Client: The target is a DUF7344 domain-containing protein, with this sequence: MSRNERSRISTVDDVHDGLFLTPVSVDRLFDVLAHPGRRYLLAYLLEHEEASCYELVEHVLDRTDVYEDRSEGEIRGQLVETFRETHLPVLDDAGFVTYNEETDLVRPTVAARSIEPFLELAKEYQQEYVDRAVPS

The starting nanobody, numbered sequentially along its chain, is: QVQLVESGGGLVQPGGSLRLSCVASGFTIGGDDMNWFRQAPGKEREFVAGVLGIFDLQYYADSVKGRFTVSRDDAKNTVYLQMNSLKPEDTGVYYCKRKFADTGVSLWGQGTQVTVSS

Modelled complex:
Amino acid sequence: MSRNERSRISTVDDVHDGLFLTPVSVDRLFDVLAHPGRRYLLAYLLEHEEASCYELVEHVLDRTDVYEDRSEGEIRGQLVETFRETHLPVLDDAGFVTYNEETDLVRPTVAARSIEPFLELAKEYQQEYVDRAVPS
Amino acid sequence: QVQLVESGGGLVQPGGSLRLSCVASGFTIGGDDMNWFRQAPGKEREFVAGVLGIFDLQYYADSVKGRFTVSRDDAKNTVYLQMNSLKPEDTGVYYCKRKFADTGVSLWGQGTQVTVSS
């Protein structure tokens, strides 16, 4: 299909505002977001706009201090495997990221922007939950 | 009170099995990392096994792979360490540890003694 930027801009505003920014059912959306790791990856991508699978894995490893006396190569390998085989495909299939397997690059979609409030609410809920569970 | 309490240690013969429990009190375990460490007399505390919480990924020190299994039961607020095919080298005090992802604070249990001897 030939791309006409003037016509596409007008048509996109009318068609894409509600219908194309909700790429999956509500049940599927919650299923995708029920995994804390996928929420973590989406939040990172929305902030940084692009990352390789390797960069995502290193970001996850940087948040933990339990890798010092174990095989980092094994843990890193397991994360790369589960990201490439499970989490990135799930996010891509749901329309929240594009994952280019040839370049190993991941980008959030416009749809991921529209679900950012769900990520923020989940983070606020978990912070309130932790605060009740760990009194000062 | 916020604490982790280990139990299930004891004296066992080589080749035997033990199951350690780590029960959290005063908070709910969740997507945070939960890890087991051990310390033999005169040695530094060393990593044994853990769960990378947000991806529910289990990982193990080379010395225990294939023999130990870590698991988590969120409904019971408990992390387990199943130890099979125990060796005298596994003797030590076993501690569980939680790192709170948002604050970076680490919480340690007081430990449970495991002794493997004939």

Consultant: Every structure and binding outcome here is a computed prediction, not a measurement.

Client: Does the F55L change make this nanobody a weaker binder?

Consultant: Yes, it is predicted to be far weaker. The binder's F55, in CDR2, sits among the target's H35, G37, L41, V60, L79, F83 and H87. With leucine there is no reliable pose to inspect, but a smaller, nonaromatic side chain probably fills this largely hydrophobic pocket poorly. The starting design remains the current lead.

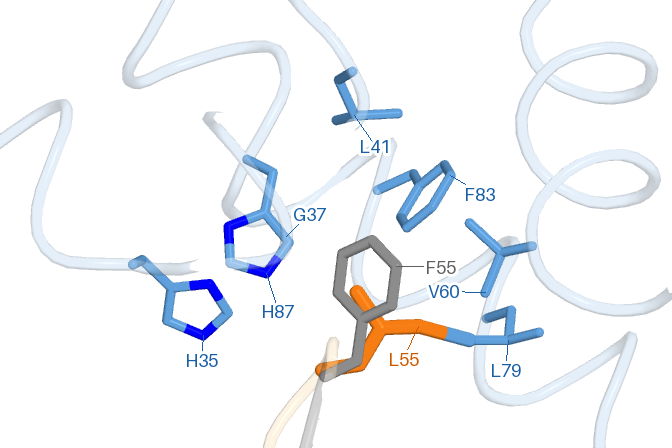
F55L beside target H35, F83 and H87, with the old side chain gray, the new one orange and target residues blue. The close-ups each come from a single predicted structure, whose polar contacts are dashed; the description keeps to bonds found in a majority of the models.

Client: Is L57I likely to strengthen binding?

Consultant: Yes, predicted binding improves, and this becomes the current lead. In CDR2, isoleucine keeps leucine's contacts with target Q78 and L79 and adds I75, so its earlier branch may fit this helix better. The binder's framework residues F37 and F47 also settle against target Y67, while binder Y59 trades contact with target V66 for a hydrogen bond to the D65 backbone.

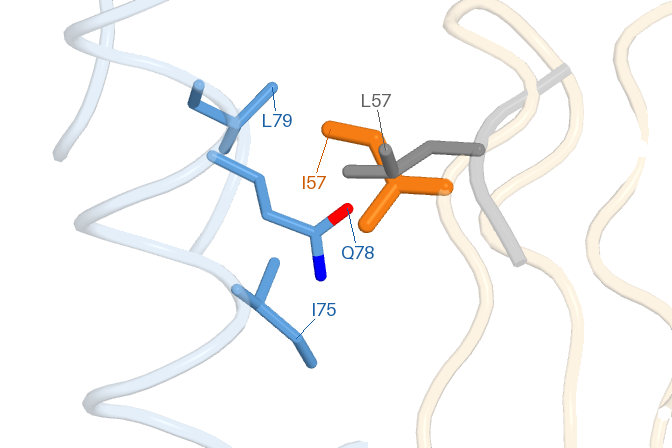
L57I beside target I75, Q78 and L79.

Client: Can a variant with F55N, I57V and D102E out-bind the current lead?

Consultant: No, it is predicted to fall far short. Small, polar N55 meets only target L79 and T82, and V57 keeps only target Q78. In CDR3, E102 gains a salt bridge to target R39 and hydrogen bonds to R63 and Q126, which apparently cannot repay the lost hydrophobic packing.

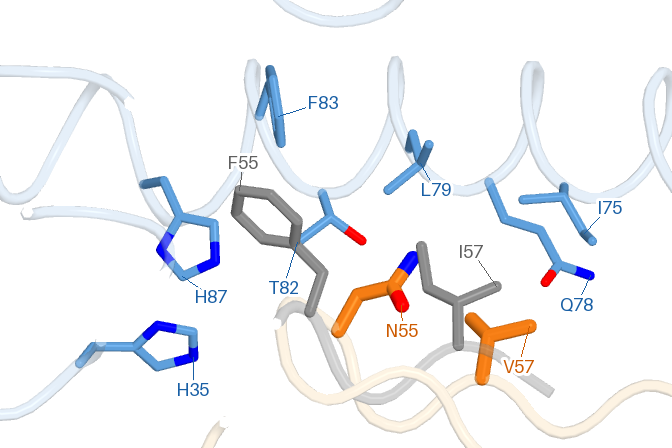
F55N and I57V with target Q78, L79, T82 and F83.

Client: With T28R, I54L and K99R, would the binder lose its grip?

Consultant: No, its modelled grip tightens, and all three changes enter the current lead. Binder L54 keeps the contacts with target P36, G37 and Y40, including a backbone hydrogen bond to G37, and also reaches R63. R28 only grazes target Y129, as threonine does, and R99 preserves the salt bridge to target D65. L54 shows the clearest difference, but this trial cannot assign it the credit.

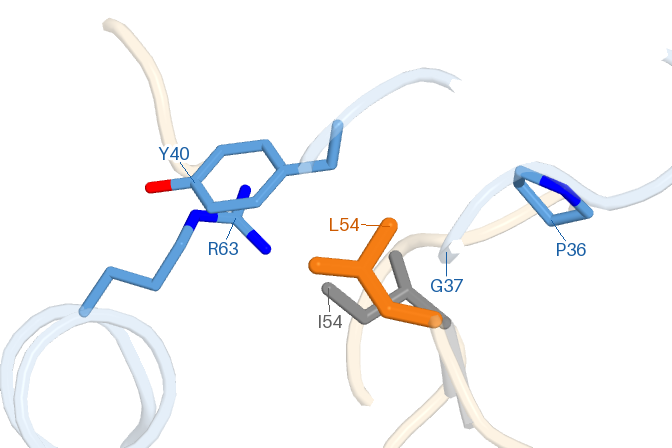
I54L with target P36, G37, Y40 and R63.

Client: After L52K and I57V, does binding go down?

Consultant: Yes, predicted binding goes down. In CDR2, L52 rests against target V60 and T64; lysine hydrogen-bonds to T64 and touches I75 but leaves V60. A charge may be unwelcome beside that nonpolar surface. V57 keeps isoleucine's partners with less bulk, while binder Y59 and Y60 lose hydrogen bonds to target D65 and S71.

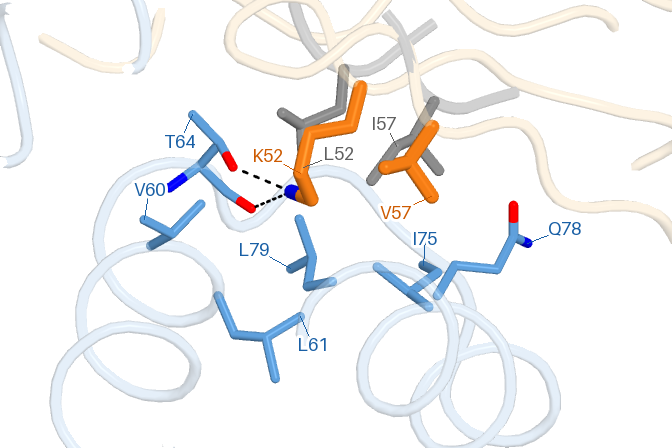
L52K and I57V with target V60, T64, I75 and L79.

Client: In the model, do F55Q, F100H and D102Y tighten or loosen the complex?

Consultant: They loosen the modelled complex, and the binder shifts. Q55 hydrogen-bonds to target H87 and touches L79 and F83, but gives up the rest of the pocket. H100 loses phenylalanine's contact with target V130, while Y102 gains target Y40 and K123. The lost packing probably outweighs these additions.

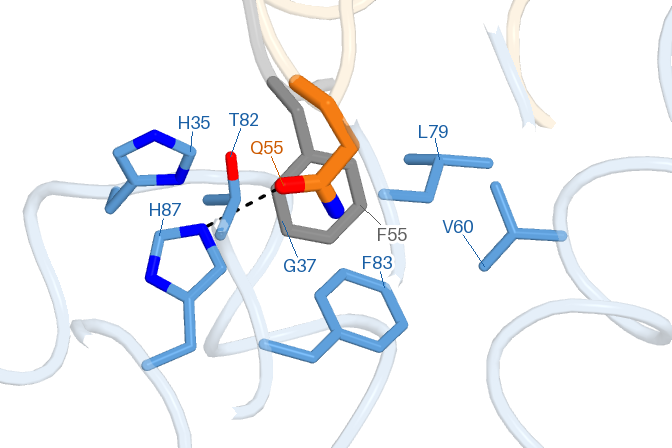
F55Q with target L79, F83 and H87.

Client: Do R28T, G53P and I57L make it a weaker binder?

Consultant: Yes, weaker in the prediction. Binder positions 28 and 53 hardly meet the target before or after, while L57 loses target I75. The pose moves, and the salt bridge from binder D62 to target R70 breaks. Undoing L57I plausibly contributes, and proline may also constrain CDR2 awkwardly.

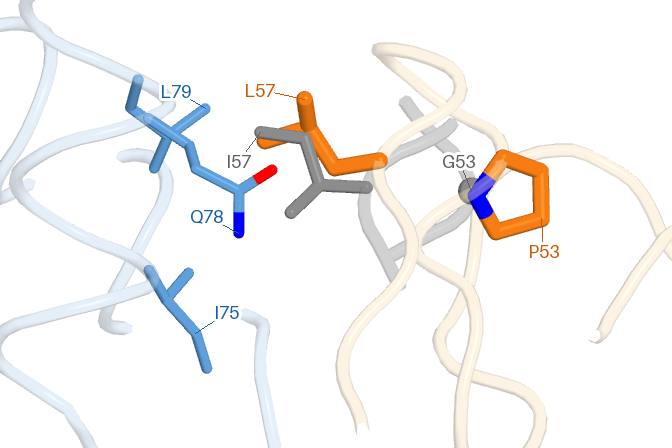
I57L and G53P, shown with target I75, Q78 and L79.

Client: Are L52P, L54I and A101K likely to strengthen binding?

Consultant: No, they are expected to weaken it greatly. P52 loses target V60, and I54 loses target P36 and R63, although K101 gains a hydrogen bond to the R63 backbone. Binder D33 also comes close to the similarly charged target D65. Thinner CDR2 packing and proline's backbone restrictions are plausible causes.

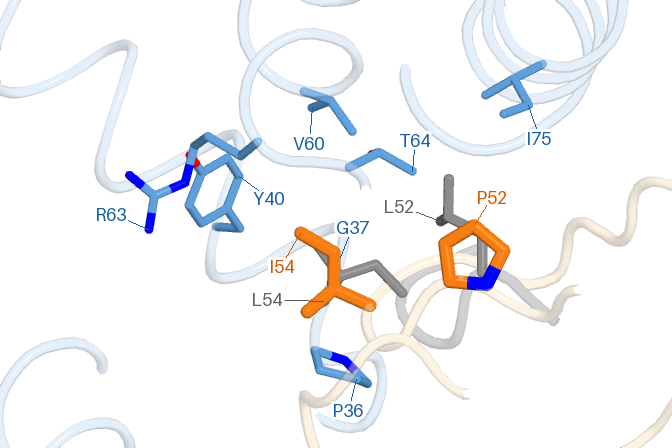
L54I and L52P with target P36, V60, R63 and T64.

Client: Can the variant with F55W, Y59I and R98K out-bind the current lead?

Consultant: No, its computed binding falls short. W55 reaches the same pocket residues as phenylalanine. I59 keeps target I75 but loses S71 and the hydrogen bond to the D65 backbone, and K98 loses a faint contact with target V130. Tryptophan may fit less comfortably, but the other changes could equally explain the result.

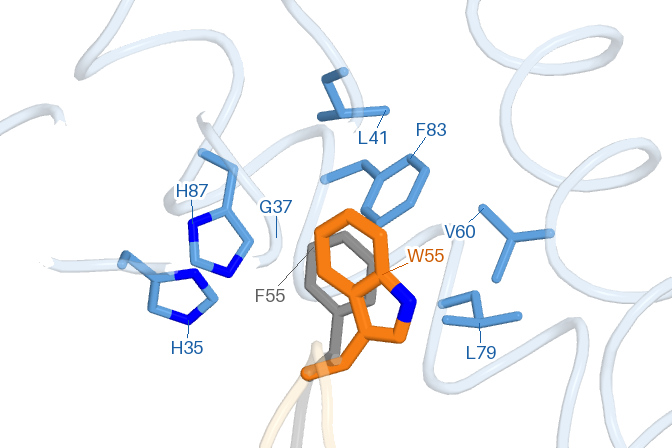
F55W among target H35, L41, V60, F83 and H87.

Client: Would D33Y and I57F cost the binder some grip?

Consultant: Yes, its predicted grip loosens. In CDR1, Y33 lies against target T64 and V66, where aspartate makes little contact, but F57 loses target L79. The binder moves, and its Y59 and Y60 lose their hydrogen bonds. The larger rings may not fit the existing arrangement.

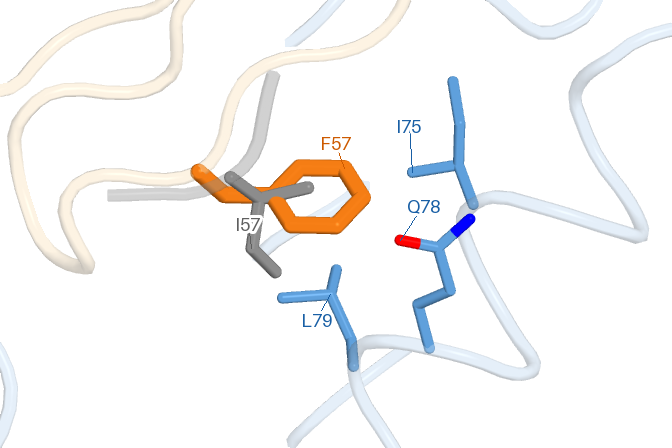
I57F beside target I75, Q78 and L79.

Client: After Y59Q, does binding drop?

Consultant: No, predicted binding stays about level, and the current lead keeps Y59. Glutamine preserves the contact with target I75 and the hydrogen bond to the D65 backbone, and adds one to the Y67 backbone. Binder positions 59 and 60 both lose target S71. An aromatic ring therefore seems dispensable here.

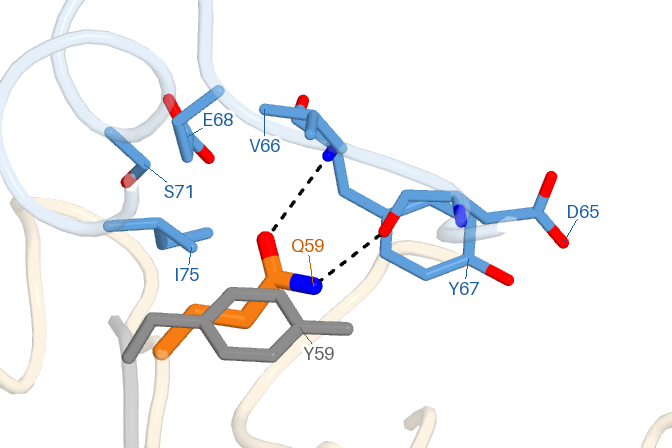
Y59Q with target D65, Y67, S71 and I75.

Client: Do D33N, I57L and A101R tighten or loosen the modelled complex?

Consultant: Neither; computed binding is about the same, in a shifted pose. L57 keeps only target L79, and binder F37 and F47 leave target Y67. However, N33 hydrogen-bonds to the backbone of target R63, and R101 to target H59, though it sits near the positive R63. Gains and losses may cancel.

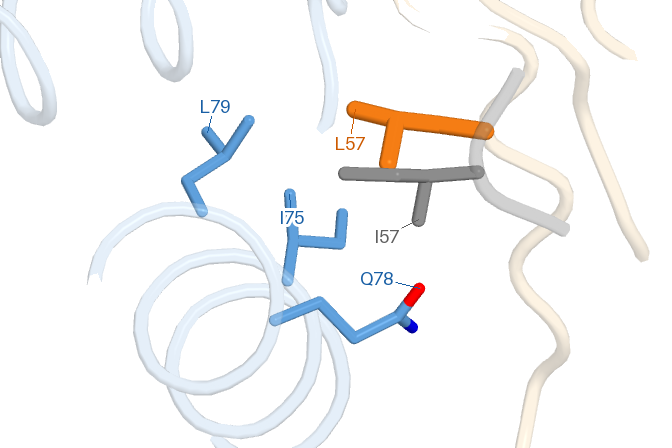
I57L beside target I75, Q78 and L79.

Client: Is it a weaker binder with F27M, F55L and R98V?

Consultant: Yes, it is predicted to be much weaker. L55 retains target L79, F83 and H87 but no longer reaches H35, G37, L41 or V60. M27 adds target V130 alongside Y129, and V98 has no lasting contact. F55L alone is very costly in the first trial, so it is the likeliest cause.

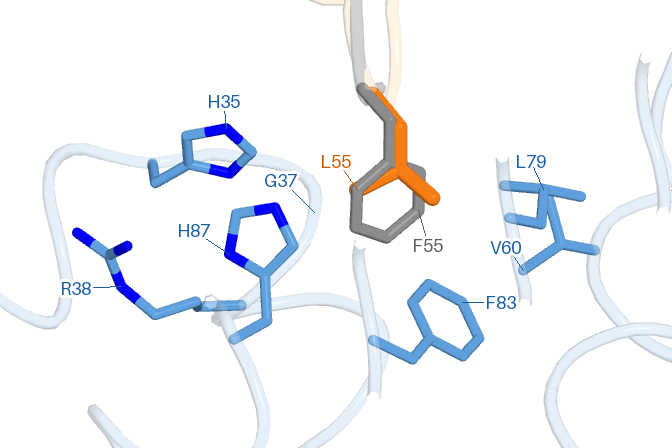
F55L with target H35, V60, L79, F83 and H87.

Client: Are F55K and D102R likely to improve binding?

Consultant: No, the prediction is a large loss. The variant cannot be placed reliably, so its contacts are unknown. Binder D102 only brushes target Q127, whereas F55 fills the pocket, where burying lysine's charge would probably be expensive.

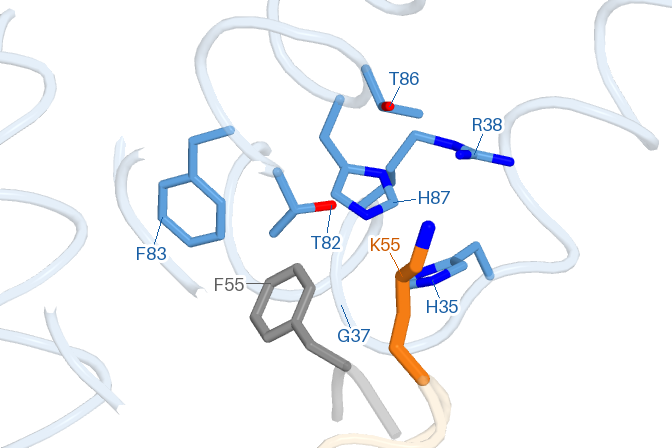
F55K, with the variant laid onto the earlier design's pose, near target H35, F83 and H87.

Client: Can L54I, F55L and F100R together beat the current lead?

Consultant: No, modelled binding falls far short. In a displaced pose, I54 keeps only target R63, L55 touches just target Y40 and V60, and R100 loses target V130. The binder's framework also leaves target Y67. This again suggests that leucine cannot anchor the pocket as phenylalanine does.

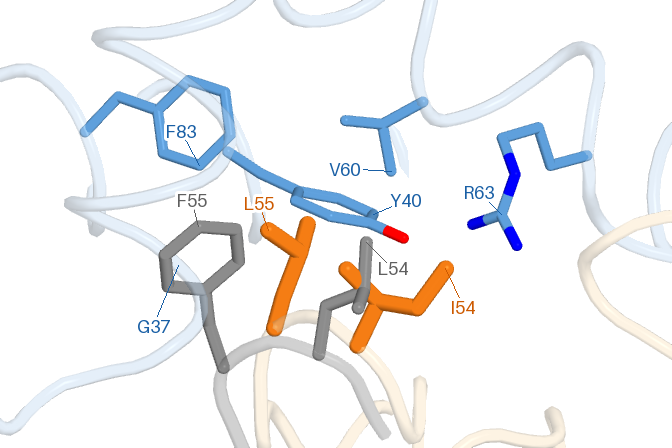
F55L and L54I, with the old binder laid onto the new pose, near target Y40, V60 and R63.

Client: With R28F and F55I, would the binder lose grip?

Consultant: Yes, its grip is expected to loosen. F28 rests more fully on target Y129 than arginine does, but I55 meets only target L79, T82 and F83. Hydrophobicity alone seems insufficient without the reach to span the pocket.

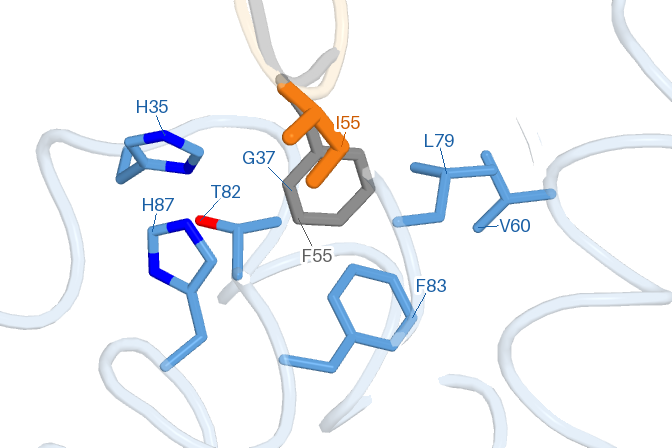
F55I with target L79, T82 and F83.

Client: After G31L and L52M, does binding go down?

Consultant: No, predicted binding goes up, and both changes join the current lead. In CDR1, L31 reaches target P36 and Q126, where glycine has no stable contact. Flexible, nonpolar M52 keeps target V60 and T64 and adds L79. Binder R28 and D33 gain hydrogen bonds to target V130 and T64, while I57 loses target I75 and Y59 its bond to target D65. Broader packing probably explains the gain, though neither change is tested alone.

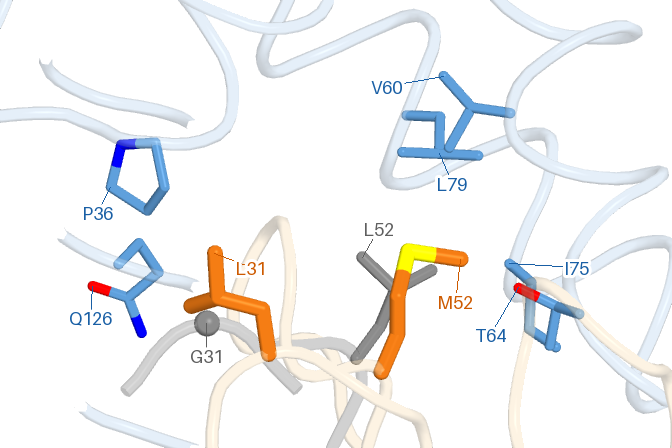
L52M and G31L with target P36, V60, T64, L79 and Q126.

Client: Which design is best overall?

Consultant: The one carrying T28R, G31L, L52M, I54L, L57I and K99R. It is predicted to bind far better than the start, with a confidently modelled interface. Its sequence is: QVQLVESGGGLVQPGGSLRLSCVASGFRIGLDDMNWFRQAPGKEREFVAGVMGLFDIQYYADSVKGRFTVSRDDAKNTVYLQMNSLKPEDTGVYYCKRRFADTGVSLWGQGTQVTVSS

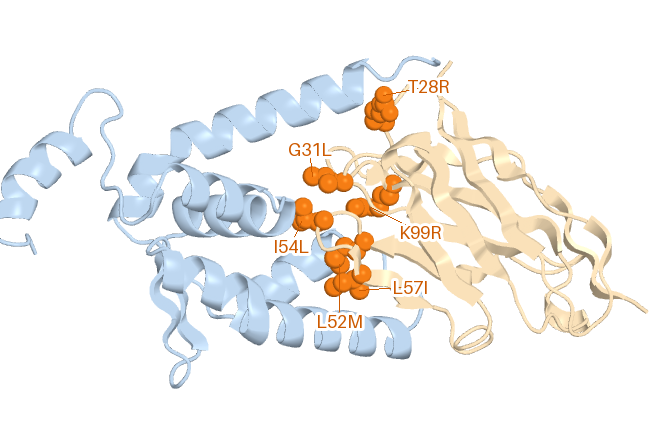
The whole final complex, with the target pale blue, the binder pale orange and side chains that differ from the start as orange spheres.

Client: What does this target want from a binder?

Consultant: The predictions favor a hydrophobic CDR2 built around F55, whose ring spans the pocket lined by target H35, G37, L41, V60, L79, F83 and H87. Around it they favor nonpolar side chains: I57 against target Q78 and L79, M52 against target V60 and L79, and L54 and CDR1's L31 near target P36. Among these neighbours, only I57 has its benefit isolated.

At the rim, the favored design pairs binder K97 and R99 with target D65, binder D62 with target R70, and binder K65 with target E74, while the framework's F37 and F47 cover target Y67. Binder position 59 accepts tyrosine or glutamine.

Above all, the predictions argue against replacing F55: every variant that does so fares worse, even with new contacts elsewhere. On the less direct evidence of combined changes, they also disfavor lysine or proline at binder position 52, and valine or phenylalanine at 57.